Scientist: The target is NGG1p interacting factor NIF3 from Bacteriovoracales: MVKLVFYIPKNEEKPVLDAIFAAGAGQIGNYINCCFKTEGFGQFMAKVGANPKIGKINELETVVEYRIETICPKSKLDDVLVALRKTHPYEEPAIDVFELYNKI

The starting design is a nanobody: QVQLVESGGGLVQTGGSLRLSCAASGRTSSIYAMGWFRQAPGKEREFVSSIKLRTGSTFYANSVKGRFTISRDNAKNTVYLQMNSLKAEDTAVYYCAALTNAYATLLSLSFYDYWGQGTQVTVSS

Co-folded model of the target and the binder:
């Protein structure tokens, strides 16, 4: 089992969630479509060599986002990541995968 | 520097079809997505459709799903918008746009860096 974490602008998440749940994420026993959403602020600053069009080089940018976390079997992770990247509105979405300790 | 040139607009009857084209030139290797936006008289410019150029993933506004199809020809740096089952409410100036920020949503006009001149689409009954 892994925990899948990704970030997405608020109100753009539903097609991505539908796609990753169809690919096998978010099942806990007899429950499906399981995830947790935390609203927050993503931030970044472009440095020399970036090609920024929102904000300026050396200016901090802030975007309202959800941090979404869900559970995924290792055996389905590749299909889930393909579905996530296919439907995500960013070209390079931030995605983190954590291996879970399974004796709880 | 990216230049975008739209073509294919015109007058069409309700239920008809049009195909828009947008050719990109200049520093095209920096483009991650291209899209179509439209502006009807007296209204704000709104999202219609976008495509990721590397993967071909497509995105549509709810008002055009099932009627419009976006596609790409990466060899020609061109995207197309096939518009079928046209309605009077589709009447607008259609703008091609290019997104060069890998960390910005392609669903919002505010993040698109380069814009074409627009092409008029008029749907009459």
């Amino acid at each position: 089992m892994v925990k899948l974490v990704f970030y997405i602008p608020k109100n753009e998440e539903k097609p991505v969630l539908d796609a990753i749940f169809a690919a096998g994420a978010g099942q806990i026993g007899n429950y499906i479509n399981c995830c947790f959403k935390t609203e927050g602020f993503g931030q970044f600053m472009a440095k020399v060599g970036a090609n920024p069009k929102i904000g300026k080089i050396n200016e901090l940018e802030t975007v309202v986002e959800y941090r979404i976390e869900t559970i995924c079997p290792k055996s389905k992770l590749d299909d889930v990541l393909v579905a996530l990247r296919k439907t995500h509105p960013y070209e390079e979405p931030a995605i983190d995968v954590f291996e879970l300790y399974n004796k709880i | 520097q990216v230049q975008l040139v739209e073509s294919g607009g015109g007058l069409v009857q309700t239920g008809g079809s049009l195909r828009l084209s947008c050719a990109a030139s200049g520093r095209t290797s920096s483009i991650y997505a291209m899209g179509w936006f439209r502006q009807a008289p007296g209204k704000e410019r709104e999202f219609v459709s976008s495509i990721k150029l590397r993967t071909g993933s497509t995105f549509y506004a709810n008002s055009v799903k099932g009627r419009f199809t976006i596609s790409r020809d990466n060899a020609k740096n061109t995207v197309y918008l096939q518009m079928n089952s046209l309605k009077a409410e589709d009447t607008a100036v259609y703008y091609c746009a290019a997104l060069t920020n890998a960390y910005a949503t392609l669903l919002s006009l505010s993040f698109y860096d380069y814009w074409g001149q627009g092409t008029q689409v008029t749907v009459s009954s």

How does it sit on the target?

Colleague: The structures and binding effects here are all computed, with none measured. Numbering is sequential along each chain, rather than by an antibody scheme.

The nanobody gathers around the target loop H88 to E92. In CDR3, A102 makes backbone-to-backbone hydrogen bonds with target E91 and E92, and L106 does so with target P89. Binder T105 hydrogen-bonds to target E12, and L107 lies against target E12 and P89. In CDR2, K52 and S57 hydrogen-bond to the target backbone, F59 covers target T87 to P89, and R54 forms a salt bridge with target E91.

Scientist: What happens with Y32R, L106V and D113E together?

Colleague: Predicted affinity decreases sharply, and no reliable pose emerges. Binder Y32 rests on target E91, L106 holds target P89, and D113 only grazes target K53. A branched valine might disturb the backbone bond at 106, but the three effects can't be separated. The start remains the working design.

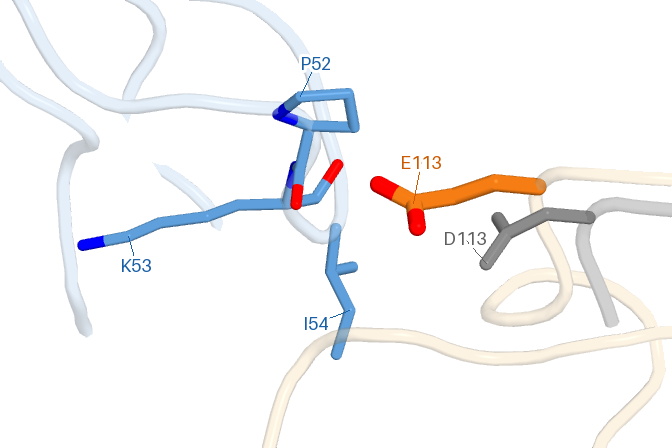
Binder D113E near target P52, K53 and I54, with the old side chain gray, the new one orange and target residues blue. The close-ups each come from a single predicted structure, whose polar contacts are dashed; some don't hold up in repeat predictions, and the text doesn't count them.

Scientist: And A102P, A104T and T105S?

Colleague: The modelled interface improves, and this becomes the working design. Binder P102 keeps alanine's backbone bonds. T104 reaches target F44, whereas alanine only brushed target P89 and Y90. S105 retains the hydrogen bond to target E12 and contact with Y90, while trading target P9 for P89. Binder F111 also meets target V63. The added packing may help, though no single substitution can take the credit.

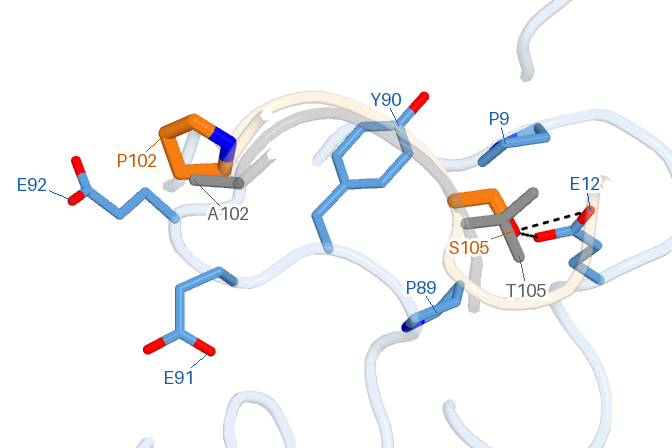
Binder A102P and T105S with target P9, E12 and P89 to E92.

Scientist: What does S105I do?

Colleague: It is predicted to weaken binding greatly. Isoleucine lacks the hydroxyl that bonds to target E12 and adds bulk beside target P89 and Y90. Either could matter, but there is no dependable pose to inspect. S105 stays.

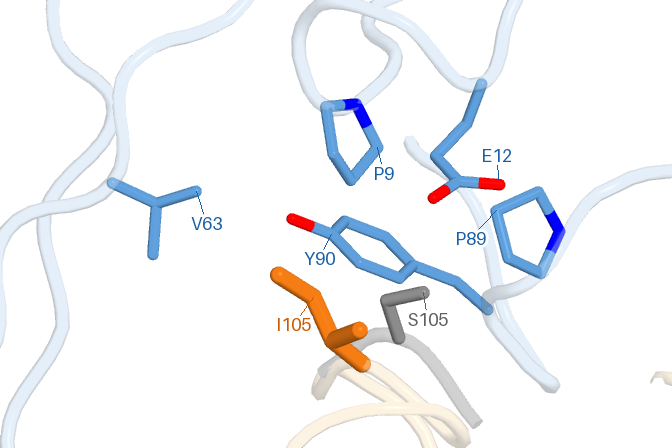
Binder S105I with target P9, E12, V63, P89 and Y90.

Scientist: How about I31T, T104G and L106S?

Colleague: That design is a far poorer predicted binder, without a settled placement. Binder I31 has no consistent target contact, while T104 and L106 lean on target F44 and P89 respectively. Shrinking both plausibly removes packing and loosens CDR3.

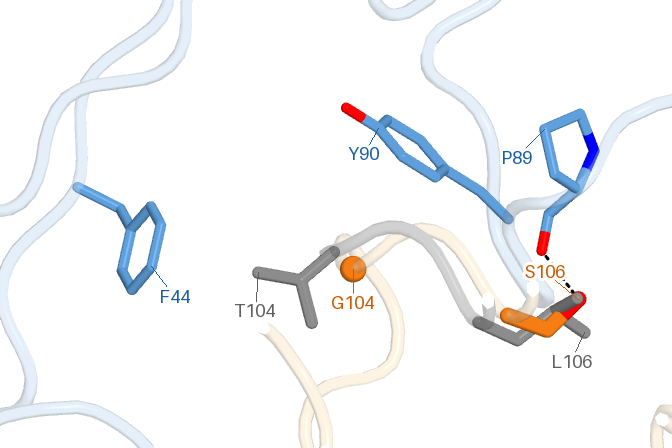
Binder T104G and L106S with target F44, P89 and Y90.

Scientist: What about F111W?

Colleague: Predicted affinity increases, so W111 joins the working design. Phenylalanine contacts target V63, while tryptophan spans target F44, E61 and V63. Its larger ring system seems to suit this strand surface, covering more nonpolar area beside binder T104.

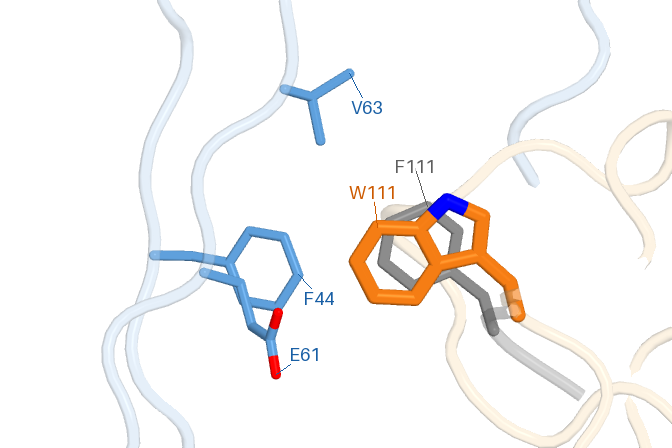
Binder F111W with target F44, E61 and V63.

Scientist: And S105H?

Colleague: The modelled interface deteriorates severely, leaving no credible pose. Histidine can form hydrogen bonds, but its ring probably can't reproduce serine's link to target E12 in the space beside target P89 and Y90. Together with isoleucine, it suggests this position needs to be small as well as polar.

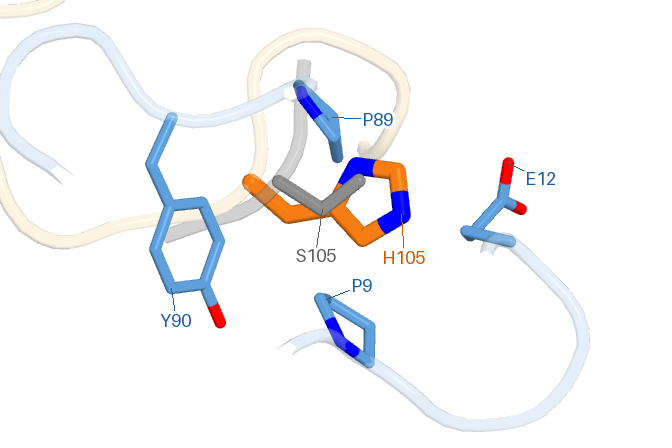
Binder S105H with target P9, E12, P89 and Y90.

Scientist: What does Y32R do alone?

Colleague: Predicted affinity is essentially unchanged, and Y32 stays. Arginine still rests on target E91 and adds salt bridges to target E91 and E92. Binder K52 gains contact with target E91, and binder L106 shifts its packing from target P89 to Y90. Exposed salt bridges often barely repay the cost of shedding water, which may apply here.

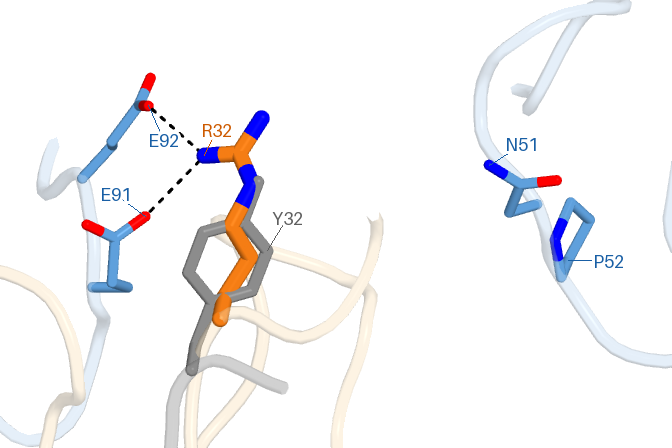
Binder Y32R with target N51, P52, E91 and E92.

Scientist: How do F59W, T104V and L106F fare?

Colleague: Together they are predicted to be harmful. Binder V104 still meets target F44, F106 keeps both the backbone bond and packing with target P89, and T100 gains contact with target N51. However, W59 retains only target T87, losing H88 and P89. That loss is a plausible cause, though it isn't isolated.

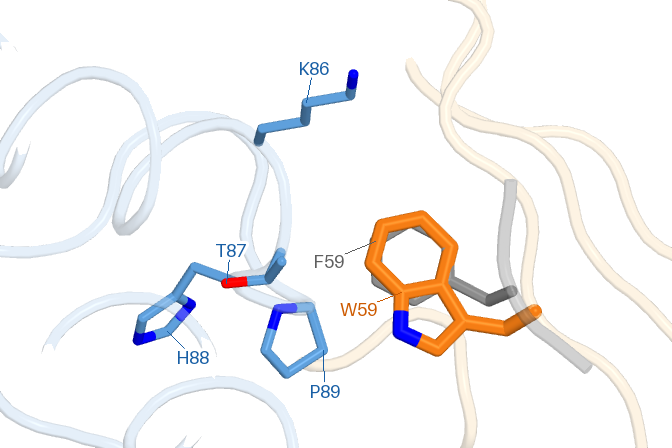
Binder F59W with target K86, T87, H88 and P89.

Scientist: What about L107K?

Colleague: Predicted affinity decreases steeply. Leucine fits against target E12 and P89, whereas lysine hardly reaches E12 and leaves P89. Despite the opposite charges, no salt bridge appears. Glutamate also has a nonpolar stem, and covering that and the proline ring may be what counts here.

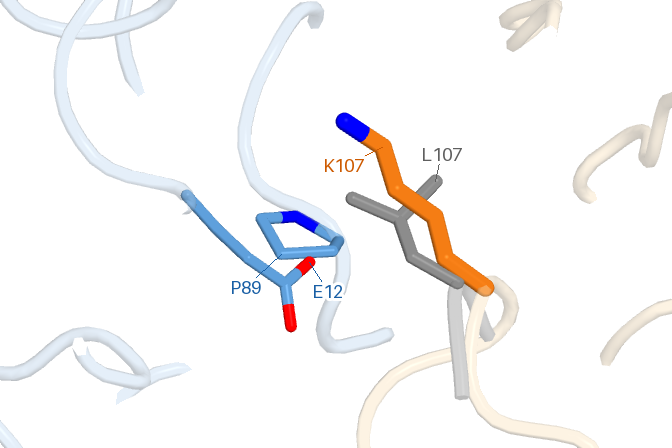
Binder L107K with target E12 and P89.

Scientist: And S57A?

Colleague: It is predicted to be harmless but brings no gain, so S57 stays. Alanine gives up the hydrogen bond to the backbone of target K86 and only skims that residue. The bond apparently contributes little, perhaps because water can replace it.

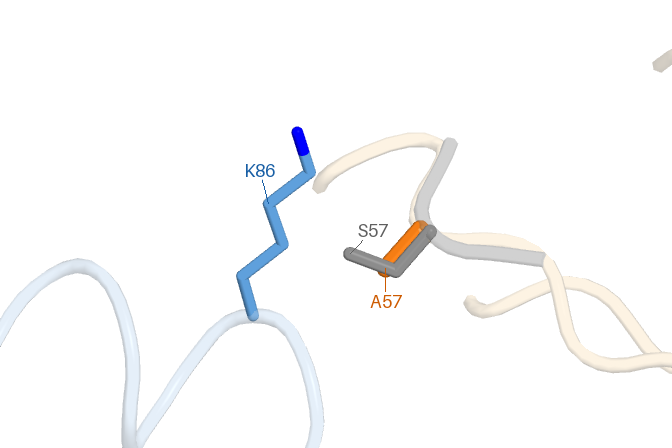
Binder S57A with target K86.

Scientist: What comes of Y32A, K52R and Y103H?

Colleague: They make a much poorer predicted binder, with no trustworthy pose. In the working design, K52 hydrogen-bonds to the backbone of target R85, H88 and Y90, an arrangement that arginine's broad, flat tip may not fit. Binder Y32 rests on target E91, and Y103 lies against and hydrogen-bonds to target E92, so any of the substitutions could contribute.

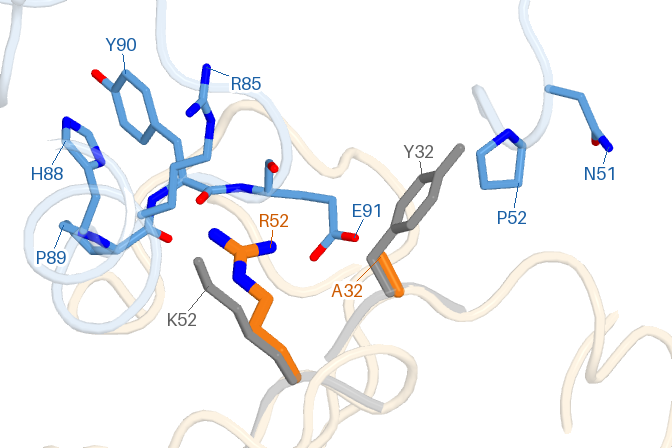
Binder K52R and Y32A, laid onto the earlier design's pose, with target residues including R85, H88, Y90 and E91.

Scientist: What does F59Y do?

Colleague: It is predicted to weaken binding. Tyrosine adds hydrogen bonds to the backbone of target K86, T87 and H88, but loses phenylalanine's contact with target P89. Elsewhere, binder T100 meets target N51, and binder D113 gains a backbone hydrogen bond with target K53. As in the design containing W59, the ring leaves the proline, suggesting that this packing is worth more than the new polar contacts.

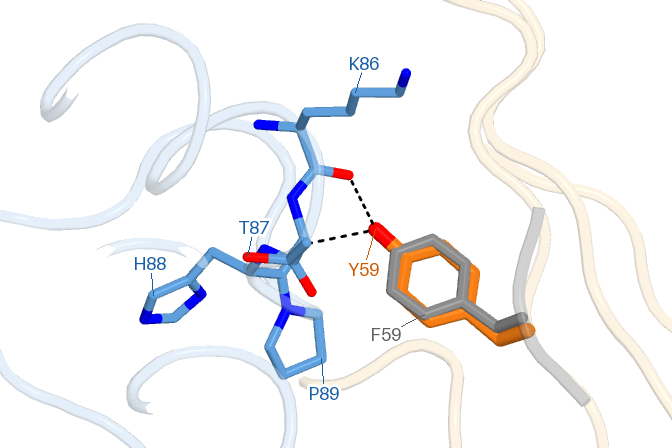
Binder F59Y with target K86, T87, H88 and P89.

Scientist: And S30G, F59R and T100S?

Colleague: The modelled interface deteriorates badly, and the nanobody's position becomes uncertain. Binder S30 and T100 only brush target N51 and P52 respectively. Losing the F59 ring over target T87 to P89 is therefore the likeliest explanation, although the other substitutions could alter loop shape.

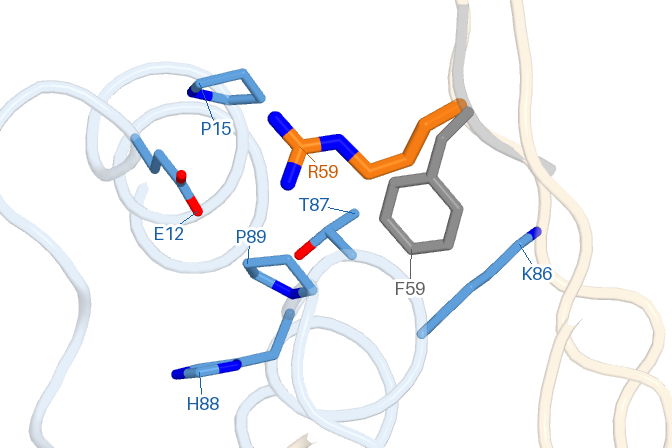
Binder F59R, laid onto the earlier design's pose, with target E12, P15 and K86 to P89.

Scientist: How does L107I compare?

Colleague: Predicted affinity decreases. Isoleucine keeps contact with target E12 but loses P89, and binder S105 no longer rests on target Y90. Since the two side chains are equal in size and both nonpolar, the position of the branch seems to matter.

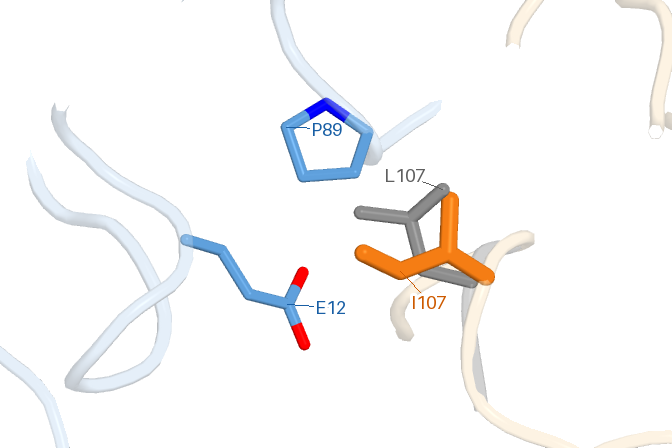
Binder L107I with target E12 and P89.

Scientist: What about T104G alone?

Colleague: It is predicted to be very harmful. Glycine loses the contact with target F44 and merely grazes target P89 and Y90, while binder L106 loses its packing on target P89. Threonine may therefore both supply contact surface and steady the neighbouring stretch of CDR3.

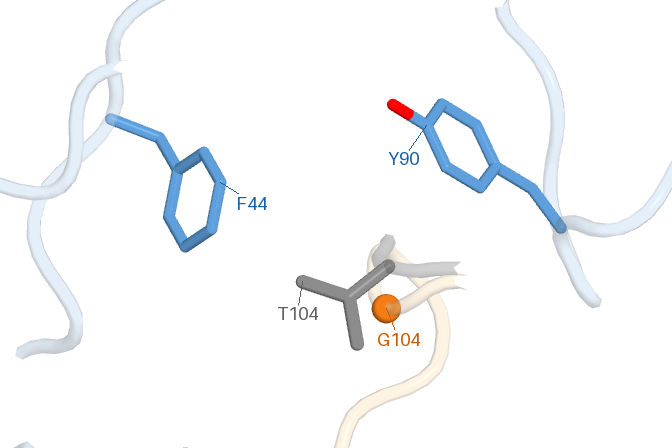
Binder T104G with target F44 and Y90.

Scientist: And P102A?

Colleague: Predicted binding holds about level, so P102 stays. Both residues make the same backbone bonds and packing with target E91 and E92. This suggests that the earlier gain from three substitutions owes more to A104T, T105S or both than to proline.

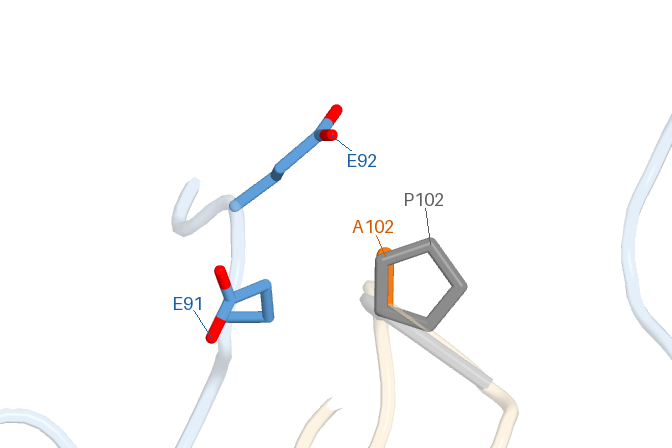
Binder P102A with target E91 and E92.

Scientist: What happens with R27G, S30G and L107W?

Colleague: Predicted affinity decreases greatly, with no convincing pose. Binder R27 and S30 have only glancing contact with target N51. Tryptophan may be too large for leucine's place against target E12 and P89, though two new glycines could also loosen CDR1.

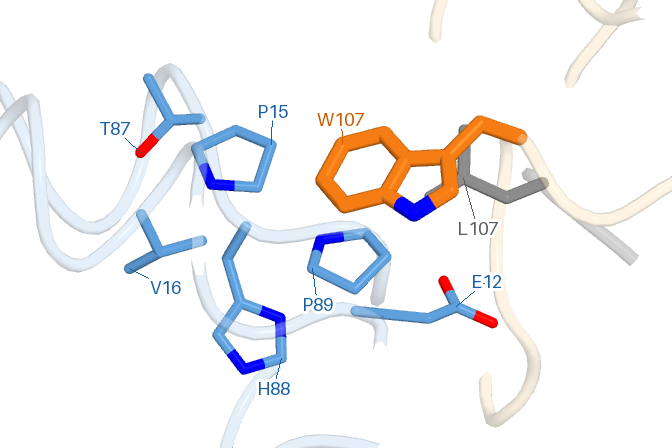
Binder L107W with target E12, P15, V16 and T87 to P89.

Scientist: How about F59P, P102G and Y103F?

Colleague: This is a far poorer predicted binder that can't be placed reliably. F59P removes the aromatic ring over target T87 to P89, P102G frees the backbone that pairs with target E91 and E92, and Y103F removes the hydroxyl that probably bonds to target E92. Their separate costs are unknown.

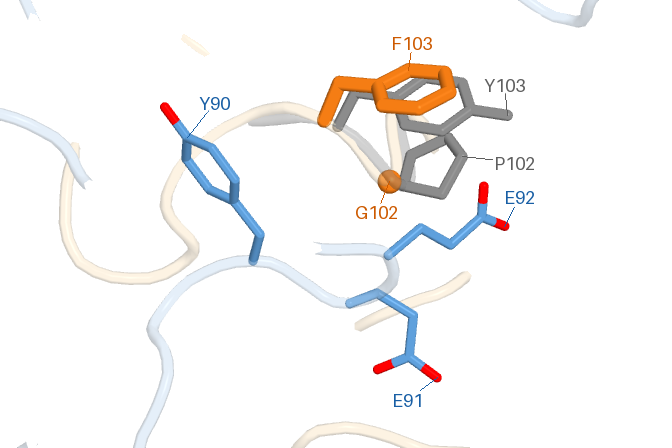
Binder P102G and Y103F with target Y90, E91 and E92.

Scientist: What does N101K do?

Colleague: It is predicted to weaken binding substantially. Asparagine scarcely meets target F44, but lysine brings a positive charge close to target K56. Repulsion is the likely cause, so even a position with little direct contact can be constrained by its surroundings.

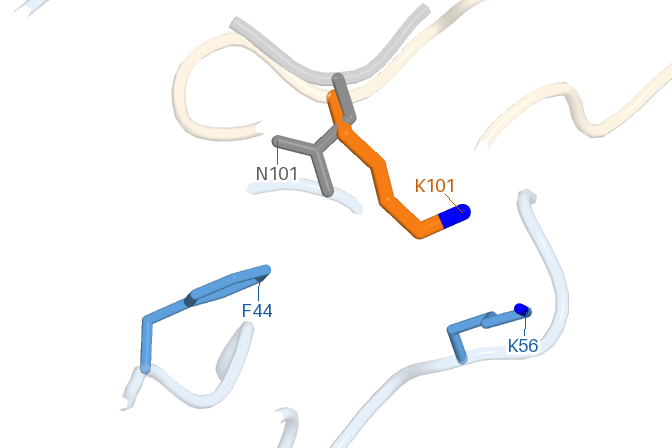
Binder N101K with target F44 and K56.

Scientist: Which design comes out best overall?

Colleague: The working design carrying A102P, A104T, T105S and F111W: QVQLVESGGGLVQTGGSLRLSCAASGRTSSIYAMGWFRQAPGKEREFVSSIKLRTGSTFYANSVKGRFTISRDNAKNTVYLQMNSLKAEDTAVYYCAALTNPYTSLLSLSWYDYWGQGTQVTVSS

It is a far better predicted binder than the start, though confidence in its modelled interface is only moderate.

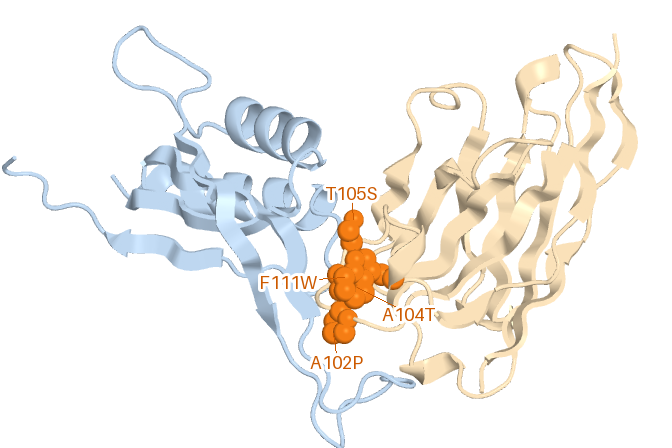
The whole final complex, with the target pale blue, the binder pale orange and side chains that differ from the start as orange spheres.

Scientist: So what does this target want from a binder?

Colleague: The predictions favor a close fit around the target loop H88 to E92. Binder positions 102 and 106 pair with its backbone, with proline or alanine serving at 102 and leucine retained at 106. Binder F59 and L107 cover target P89, and even similar side chains there lower predicted affinity. Binder K52, R54 and Y103 supply polar contacts, although none is tested alone.

They also favor a small hydroxyl-bearing residue at binder 105 for target E12, a compact side chain such as threonine at 104 against target F44, and tryptophan at 111 across target F44, E61 and V63. Binder 32 tolerates arginine, and 57 tolerates alanine.

The changes to avoid in the binder are bulk at 105, glycine at 104, and lysine at 101 or 107. In these models, well-fitted packing does more for binding than added salt bridges or hydrogen bonds.